The target is a bacterial four helix bundle protein: MKEKAFDLESRLITFAVRIIRTAEALPRTPTGNHIRNQLLRCGTSPAPNYAEAQSAESRADFSHKLKIVLKELRETRVWLLMIQQTGLIKPVNSLDALVHETNELTAIFVASLKTTTKGRT

The starting antibody Fv, numbered sequentially along each chain: VH: DVQLVESGGGLVQPGGSRKLSCAASGFTFSNSRMHWVRQAPEMGLEWVAYIDPEGTTKYYGDTVKGRFTISRDNPKNTLFLQMTSLRSEDTAMYYCAREEQRDDIDSEGLDYWGQGTSVTVSS VL: NIMLTQSPSSLAVSAGERVTMSCKSTQSLKGTGTDKYYLAWYQQKPGQSPKLLIYWASNRYSGVPDRFTGSGSGTDFTLTINSVQPEDLAVYYCHQSYDLHTFGGGTKLEIK

Computed backbone of the complex, before any changes:
């Protein structure tokens, strides 16, 4: 339990750092600035929301925090794909690893929510 | 040891189709960016196609766009190139190549290449 | 579309000589928000597949002899071989990965 929770929290922090680096690489143009602000908001929030979920006082509160994490990861994926498809960051394929990690983290939280909702009936 | 082994080449008539395979071993294929690169006889290298580790992002060279499809089967450690509407200018040695990634964002070039499979398009 | 122009197309030198070859890009290969240039060099010996020599313009790939040196920035890049050996007989290609992928036309190195 403790080691698994720490590993995932650390992984989300590493993900947030990669998001910050990506956001800082965007052009300083109105388009780049808009995307930078959105990406920072959604891509850095999974880590603190997961950390708060570890201190949840009820199963309903825990589930709610995980749903927030999942929502933010799904939004982050869409912003990353927009950056790729517009070529705002070069090399063109530089974000493939980050999109892949976003998908992996999303799958983890989908599975966690399924376990949480099924284990209490 | 990293190994890439291409297969599926041969003689094809113009307008025909051919599917190339590349068997990978000695590394975690599902984490790797993969490419096809070709070389016509006595000519230079031409990049053909790219596929990301999940197989969802694909890019093609202008000369093959719309005719060739890159794909991968990660459980089987296999890369594919489906070629259609083949022309004489597609005659080449076809290499599969791995893109080394030492940074979580960056590409370090094509560090392992297969020995190639030859495709000849002629009547 | 990024084009790479290599020069010379061929050259011949004696073993032990210093060789310099050029790769010029139609646009800067500097990555967004980084000091890296997405230019690589490959060696292709007769009858063999290409082998990676240099990535990020100046970083030597593992196992590549230190007589091979990559340099340059922006649009102008150079591969230098500091004391050519007989086994260096090959065609050398530059490759950009900044916007999709392009290879240069190659420089054929012969040993007199």
């Amino acid at each position: 339990m403790k080691e698994k929770a720490f590993d995932l929290e650390s992984r989300l922090i590493t993900f947030a750092v990669r998001i910050i680096r990506t956001a800082e690489a965007l052009p300083r143009t109105p388009t780049g600035n808009h995307i930078r602000n959105q990406l920072l908001r959604c891509g850095t929030s999974p880590a603190p929301n997961y950390a708060e979920a570890q201190s949840a006082e009820s199963r309903a509160d825990f589930s709610h925090k995980l749903k927030i994490v999942l929502k933010e990861l799904r939004e982050t994926r869409v912003w990353l794909l927009m950056i790729q498809q517009t070529g705002l960051i070069k090399p063109v394929n530089s974000l493939d690893a980050l999109v892949h990690e976003t998908n992996e983290l999303t799958a983890i939280f989908v599975a966690s929510l399924k376990t949480t909702t099924k284990g209490r009936t | 040891d990293v190994q890439l082994v291409e297969s599926g080449g041969g003689l094809v008539q113009p307008g025909g189709s051919r599917k190339l395979s590349c068997a990978a071993s000695g590394f975690t294929f599902s984490n790797s960016r993969m490419h096809w690169v070709r070389q016509a006889p006595e000519m230079g290298l031409e990049w053909v196609a790219y596929i990301d580790p999940e197989g969802t992002t694909k890019y093609y060279g202008d000369t093959v766009k719309g005719r060739f499809t890159i794909s991968r089967d990660n459980p089987k450690n296999t890369l594919f190139l489906q070629m259609t509407s083949l022309r004489s200018e597609d005659t080449a040695m076809y290499y599969c190549a791995r893109e080394e990634q030492r940074d979580d964002i960056d590409s370090e070039g094509l560090d392992y290449w297969g020995q190639g499979t030859s495709v000849t398009v002629s009547s | 579309n990024i084009m790479l122009t290599q020069s010379p197309s061929s050259l011949a030198v004696s073993a032990g000589e210093r060789v310099t070859m050029s790769c010029k890009s139609t646009q800067s290969l500097k990555g967004t928000g980084t000091d890296k240039y997405y230019l690589a060099w490959y060696q292709q010996k007769p009858g063999q597949s290409p082998k990676l020599l240099i990535y990020w313009a100046s970083n030597r790939y593992s196992g590549v002899p230190d007589r091979f040196t990559g340099s340059g920035s922006g649009t102008d890049f150079t591969l230098t071989i500091n004391s050519v050996q007989p086994e260096d007989l090959a065609v050398y290609y530059c490759h950009q990965s900044y916007d999709l992928h392009t290879f240069g036309g190659g420089t054929k190195l012969e040993i007199k």

Every structure and binding outcome described here comes from computation rather than measurement.

Predicted affinity for the target after heavy-chain E108->N is essentially unchanged. The substitution removes a negative charge from CDR-H3, but the antibody has no reliable placement on the target with either residue, so there are no contacts to compare. The starting design remains the incumbent, the best design so far and the parent of each new mutant.

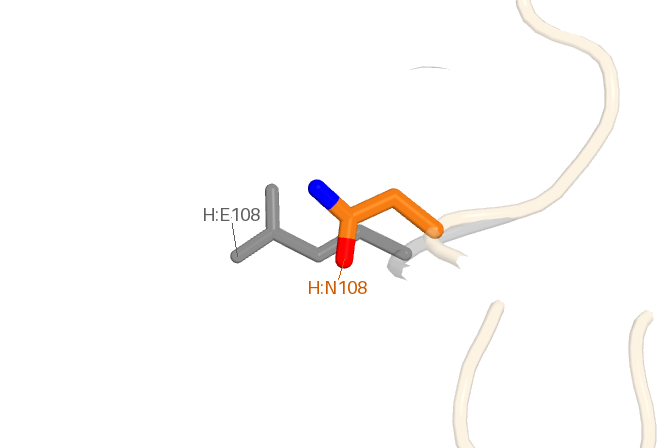
Heavy-chain E108->N has no target residue near enough to draw; close-ups show the old side chain in gray, the new in orange and target residues in blue. Dashes in these pictures mark polar contacts in a single prediction; only those that persist from model to model count as bonds in the text.

In this model, light-chain G31->R + G33->W appears to leave the antibody worse at binding the target. Two flexible CDR-L1 glycines acquire large side chains, yet the binding geometry stays uncertain. Neither substitution can be blamed alone, and both are dropped.

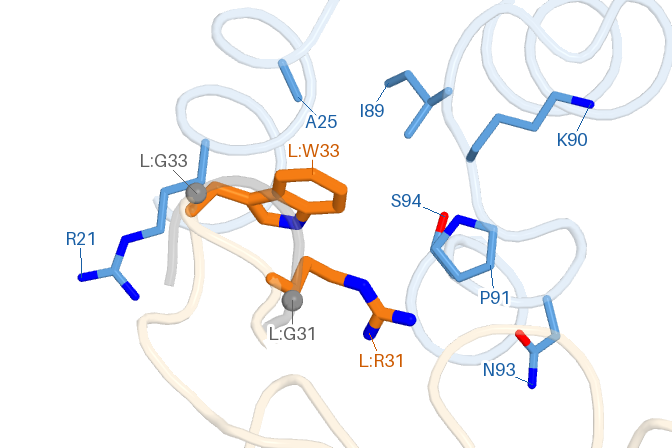
Light-chain G31->R + G33->W near target R21, A25 and I89 to P91, with the old binder laid onto the new pose.

Binding with heavy-chain R33->V is predicted to worsen. A long, positive CDR-H1 side chain becomes short and nonpolar. Neither version docks convincingly, so contacts cannot explain the decline. The arginine stays.

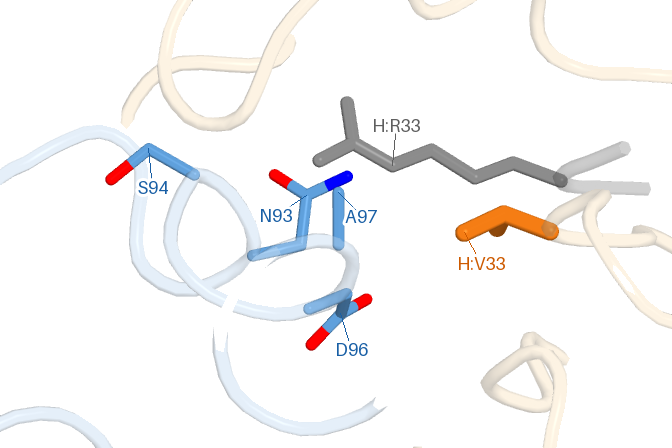
Heavy-chain R33->V beside target N93, S94, D96 and A97.

The modelled affinity of the heavy-chain D106->P + light-chain T32->D mutant probably rises above the incumbent's. A defined pose now emerges. In CDR-L1, light-chain D32 rests against K90 in a target loop and hydrogen-bonds to its backbone, partly through its own backbone. In CDR-H3, heavy-chain P106 lies against target S94. The aspartate may anchor one loop while the proline stiffens the other, though their contributions cannot be separated here. This mutant becomes the incumbent.

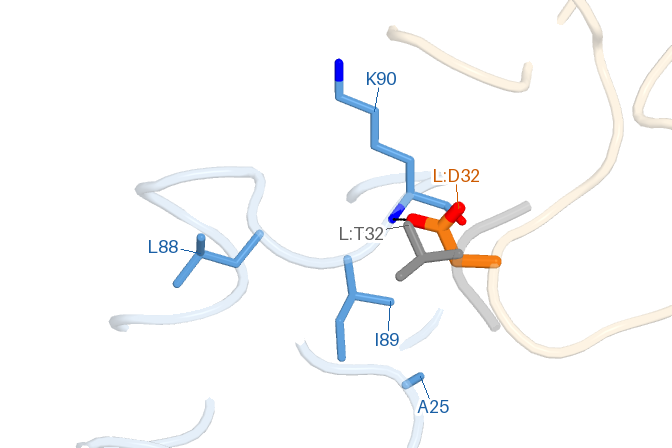
Light-chain T32->D beside target A25, L88, I89 and K90.

Heavy-chain Y59->H + light-chain S97->T sharply reduces predicted affinity. In the incumbent, heavy-chain Y59 of CDR-H2 hydrogen-bonds to the backbone of target Q84 and leans on target V92, while light-chain S97 of CDR-L3 only grazes target P91. The mutant loses its defined pose and is discarded. Histidine may be too short to do the tyrosine's work, although the branched threonine could also disturb its loop.

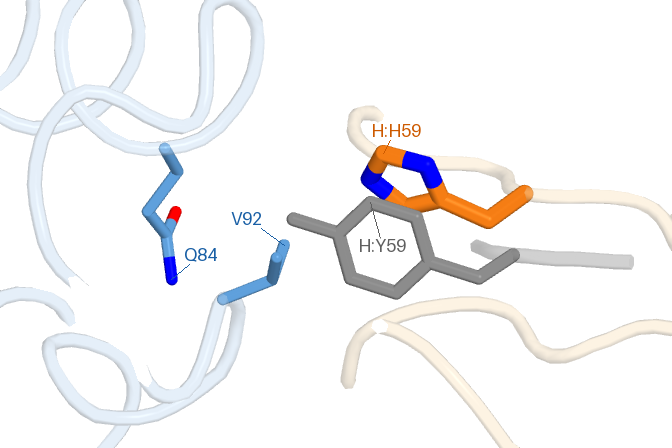
Heavy-chain Y59->H beside target Q84 and V92.

If light-chain D32->G + Y98->F goes ahead, the incumbent is expected to be much the better binder. Both original residues contact target K90, and without them the antibody has no dependable placement. Glycine can still form backbone hydrogen bonds, but its flexibility may loosen CDR-L1, while phenylalanine removes a hydroxyl from CDR-L3. Neither is kept.

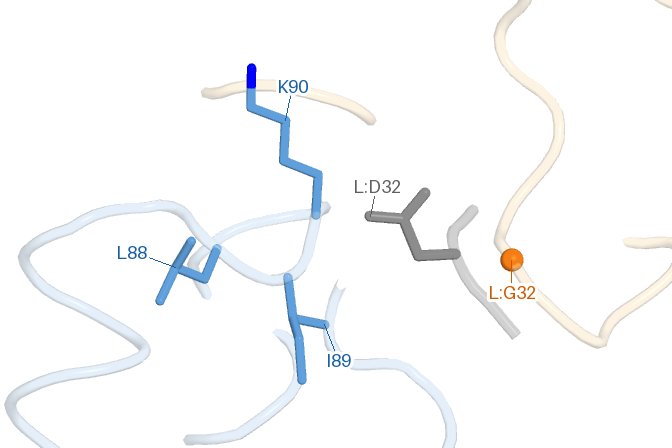
Light-chain D32->G near target L88, I89 and K90, with the mutant laid onto the earlier design's pose.

Computed affinity after heavy-chain T57->V + D103->S is about the same. These CDR-H2 and CDR-H3 positions only brush target Q84 and A97, respectively, before and after. Elsewhere, light-chain D32 gains contact with target I89, while heavy-chain E54 loses both a hydrogen bond to target H100 and a like-charge approach to target E104. These effects may cancel, and the incumbent stands.

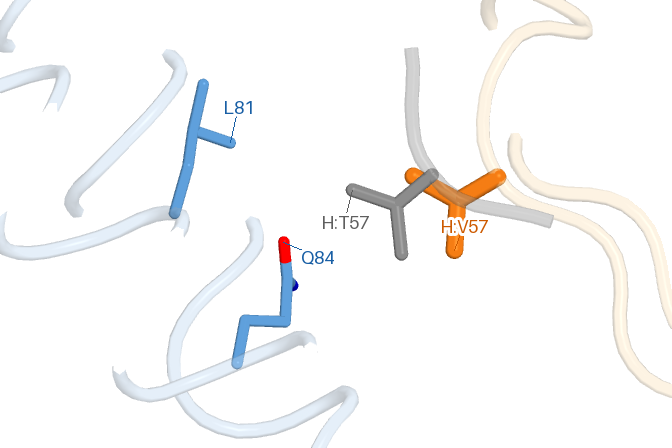
Heavy-chain T57->V beside target L81 and Q84.

In this model, heavy-chain P106->T appears to make the antibody a poorer binder. The proline sits against target S94, whereas with threonine the pose becomes uncertain. This single substitution suggests that proline contributes in its own right, perhaps because its ring restricts the CDR-H3 backbone. It is retained.

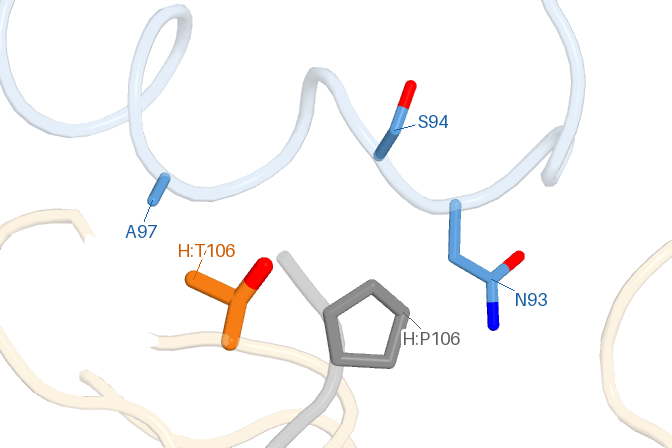
Heavy-chain P106->T beside target N93, S94 and A97.

Predicted binding with heavy-chain E99->V + light-chain H101->Y improves. In CDR-L3, the histidine has no lasting target contact, but the longer tyrosine hydrogen-bonds to target N93. In CDR-H3, valine gives up the glutamate's faint contact with that same residue. The pose shifts, bringing heavy-chain S30 and N31 into hydrogen bonds with target H100. Heavy-chain R33 loses its salt bridge to target D96, heavy-chain Y59 leaves target V92, and heavy-chain E54 escapes the like charge of target E104. The gain cannot be assigned to either substitution, and both enter the incumbent.

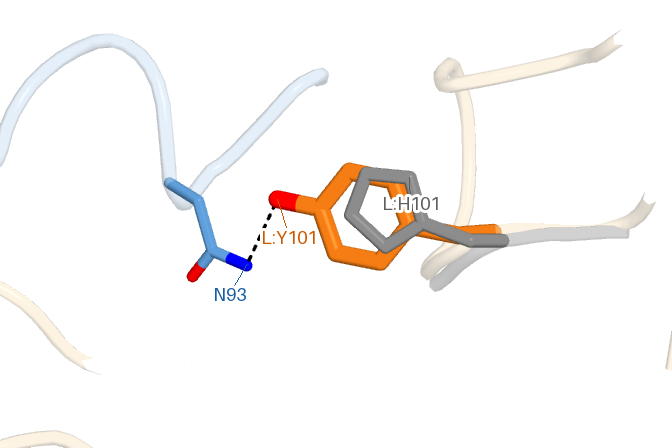
Light-chain H101->Y near target N93, with the old binder laid onto the new pose.

The computed affinity of the heavy-chain E54->G + E108->N mutant probably sinks below the incumbent's. Glycine removes the hydrogen bonds from heavy-chain E54 in CDR-H2 to target H100 and N103, and nearby heavy-chain residues also lose contacts with target H100. Heavy-chain position 108 gives up only glancing contacts with target N93 and S94, making the glycine the likelier cause. The mutant is set aside.

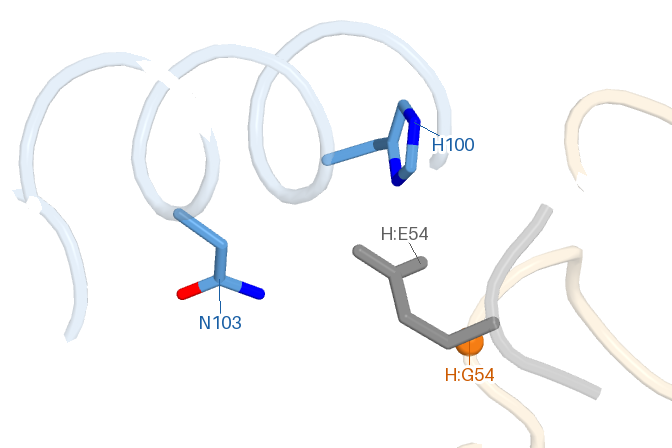
Heavy-chain E54->G beside target H100 and N103.

The light-chain G33->L substitution greatly enhances predicted affinity. The CDR-L1 glycine merely skims target A25, whereas leucine nestles against target T22, I89 and L95. Covering this largely nonpolar patch plausibly explains the gain. The pose shifts again: heavy-chain R33 regains its salt bridge to target D96, heavy-chain E108 hydrogen-bonds to target N93, and light-chain D99 meets target K90, while heavy-chain S30 and N31 release target H100. Tryptophan at this position may have been too bulky, but it came with another substitution in an earlier background. Leucine joins the incumbent.

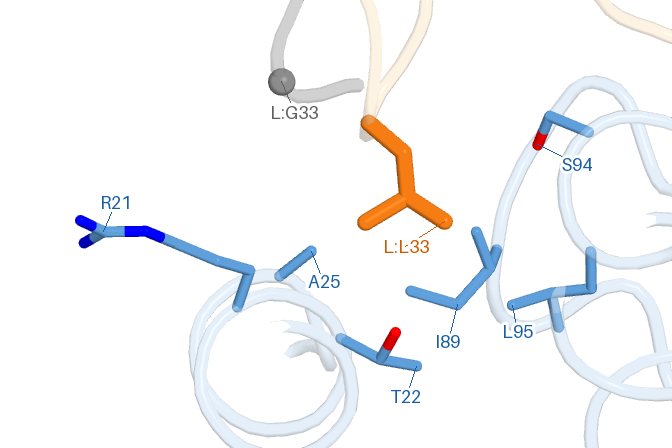
Light-chain G33->L among target T22, A25, I89 and L95, with the old binder laid onto the new pose.

If light-chain D32->R + Y38->K goes ahead, the incumbent is predicted to bind far better than the mutant. The arginine hydrogen-bonds to the backbone of target A25, abandoning the aspartate's hold on target I89 and K90. Lysine scarcely reaches target P91, where the tyrosine rested. As the pose moves, light-chain L33 loses target T22 and I89, and new heavy-chain contacts with target H100 and N103 apparently cannot compensate. Extra positive charge near target K90 may be responsible. Both substitutions are rejected.

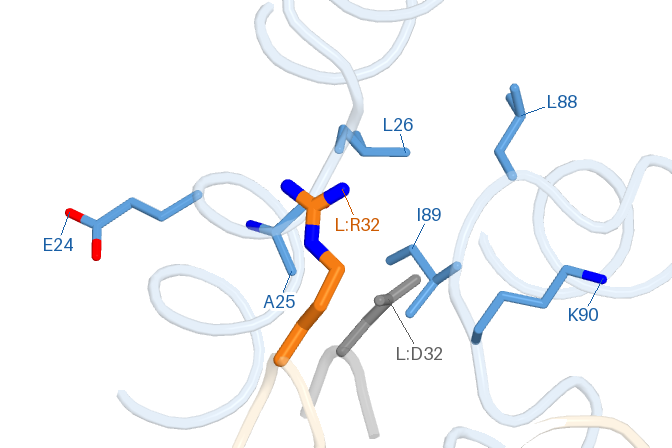
Light-chain D32->R beside target A25, I89 and K90.

Modelled affinity after light-chain G31->Y + Y38->W is greatly reduced. In the incumbent, the glycine lightly touches target K90 and P91, and the tyrosine lies against the latter. With larger aromatic side chains at both positions, no clear pose survives, possibly because they crowd CDR-L1 against the target loop. The incumbent stays.

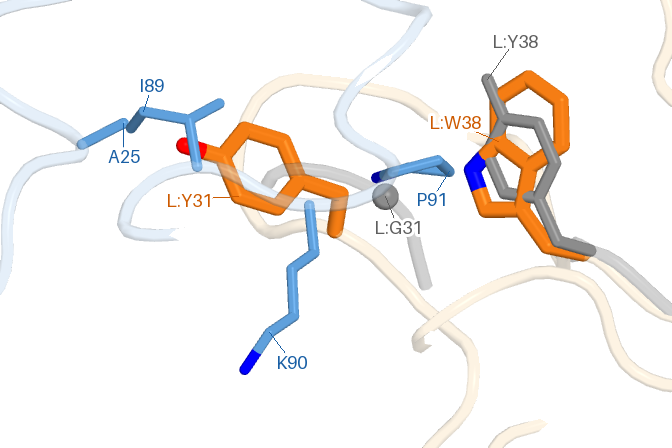
Light-chain G31->Y + Y38->W near target A25 and I89 to P91, with the mutant laid onto the earlier design's pose.

In this model, heavy-chain E54->D appears to leave the antibody no better or worse at binding. In the current pose, the glutamate no longer holds the target, and neither does the shorter aspartate, which may explain the tolerance. A new hydrogen bond from heavy-chain Y50 to target N93 brings no evident benefit, so glutamate remains.

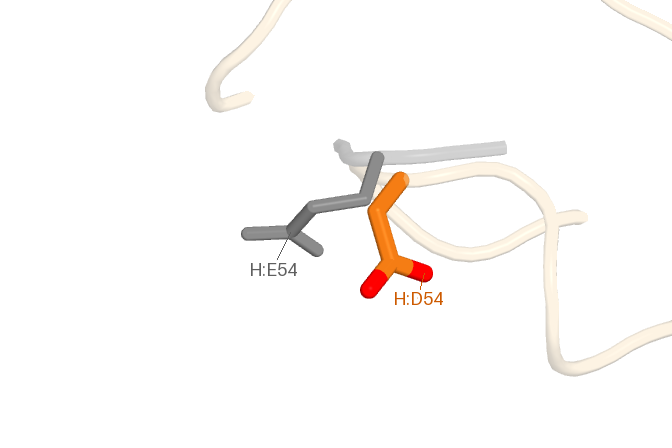
Heavy-chain E54->D, with no target residue close enough to show.

Binding with light-chain Y101->N is predicted to hold. The tyrosine now makes only marginal contact with target N93, and asparagine makes no persistent contact. The earlier hydrogen bond seems to have belonged to the earlier pose, leaving little to lose. The incumbent keeps its tyrosine.

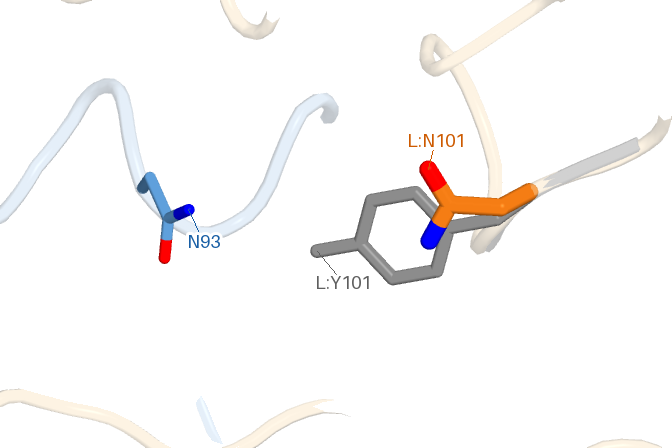
Light-chain Y101->N beside target N93.

The predicted affinity of the light-chain Y98->L + D99->Y mutant probably falls far below the incumbent's. Both original CDR-L3 residues press against target K90, and the aspartate forms a salt bridge with it. The mutant has no settled placement and is dropped. A ring beside the lysine and an acid at its charged tip seem to suit this site, though their separate roles are untested.

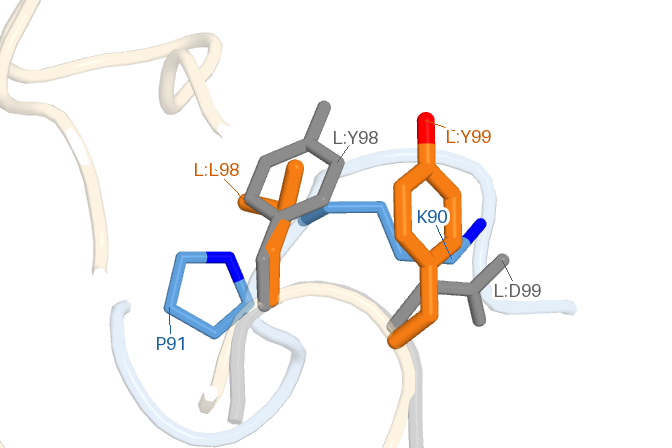
Light-chain Y98->L + D99->Y beside target K90 and P91.

Heavy-chain E108->N + light-chain K36->R is neutral with respect to computed affinity. Asparagine preserves the glutamate's hydrogen bond to target N93, suggesting that this contact needs no charge. Light-chain position 36 in CDR-L1 has no stable target contact with either residue. Heavy-chain P106 gains contact with target N93 to little apparent effect, and the incumbent is retained.

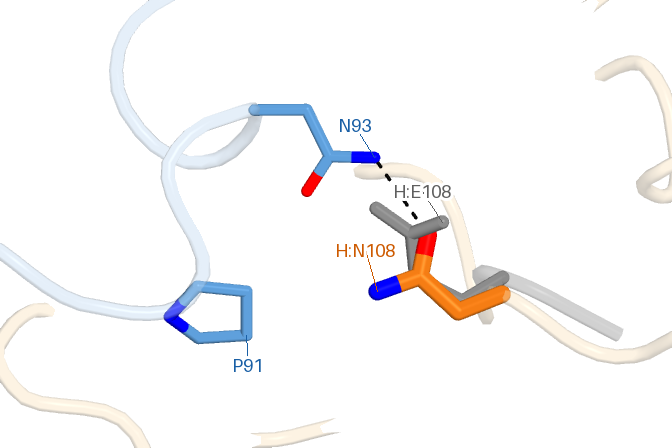
Heavy-chain E108->N beside target P91 and N93.

The best design carries heavy-chain E99->V + D106->P and light-chain T32->D + G33->L + H101->Y. It is predicted to bind far better than the start, with moderate confidence in the modelled interface. Its sequence is: VH: DVQLVESGGGLVQPGGSRKLSCAASGFTFSNSRMHWVRQAPEMGLEWVAYIDPEGTTKYYGDTVKGRFTISRDNPKNTLFLQMTSLRSEDTAMYYCARVEQRDDIPSEGLDYWGQGTSVTVSS VL: NIMLTQSPSSLAVSAGERVTMSCKSTQSLKGDLTDKYYLAWYQQKPGQSPKLLIYWASNRYSGVPDRFTGSGSGTDFTLTINSVQPEDLAVYYCHQSYDLYTFGGGTKLEIK

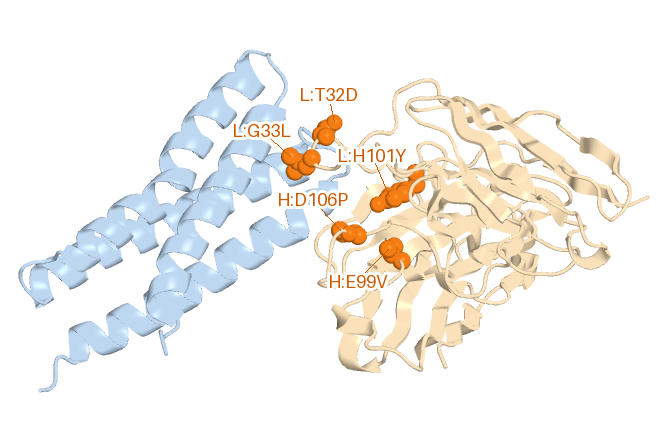
The whole final complex, with the target in pale blue, the binder in pale orange and side chains that differ from the start as orange spheres.

The predictions favor a binder whose light chain grips the target loop from I89 to P91. They support leucine at light-chain 33 against target T22, I89 and L95, and aspartate at light-chain 32 along the backbone of target K90. Light-chain Y98 and D99 offer that lysine a ring and a negative charge, while light-chain Y38 covers target P91.

On the heavy chain, they favor arginine at 33 for target D96, tyrosine at 59 for target V92, proline at 106, and a hydrogen-bonding side chain at 108 for target N93. Peripheral positions tolerate some change. The changes to avoid, each tested only as part of a pair, are added positive charge at light-chain 32 and 38, bulky residues at light-chain 31, and loss of the tyrosine and aspartate beside target K90.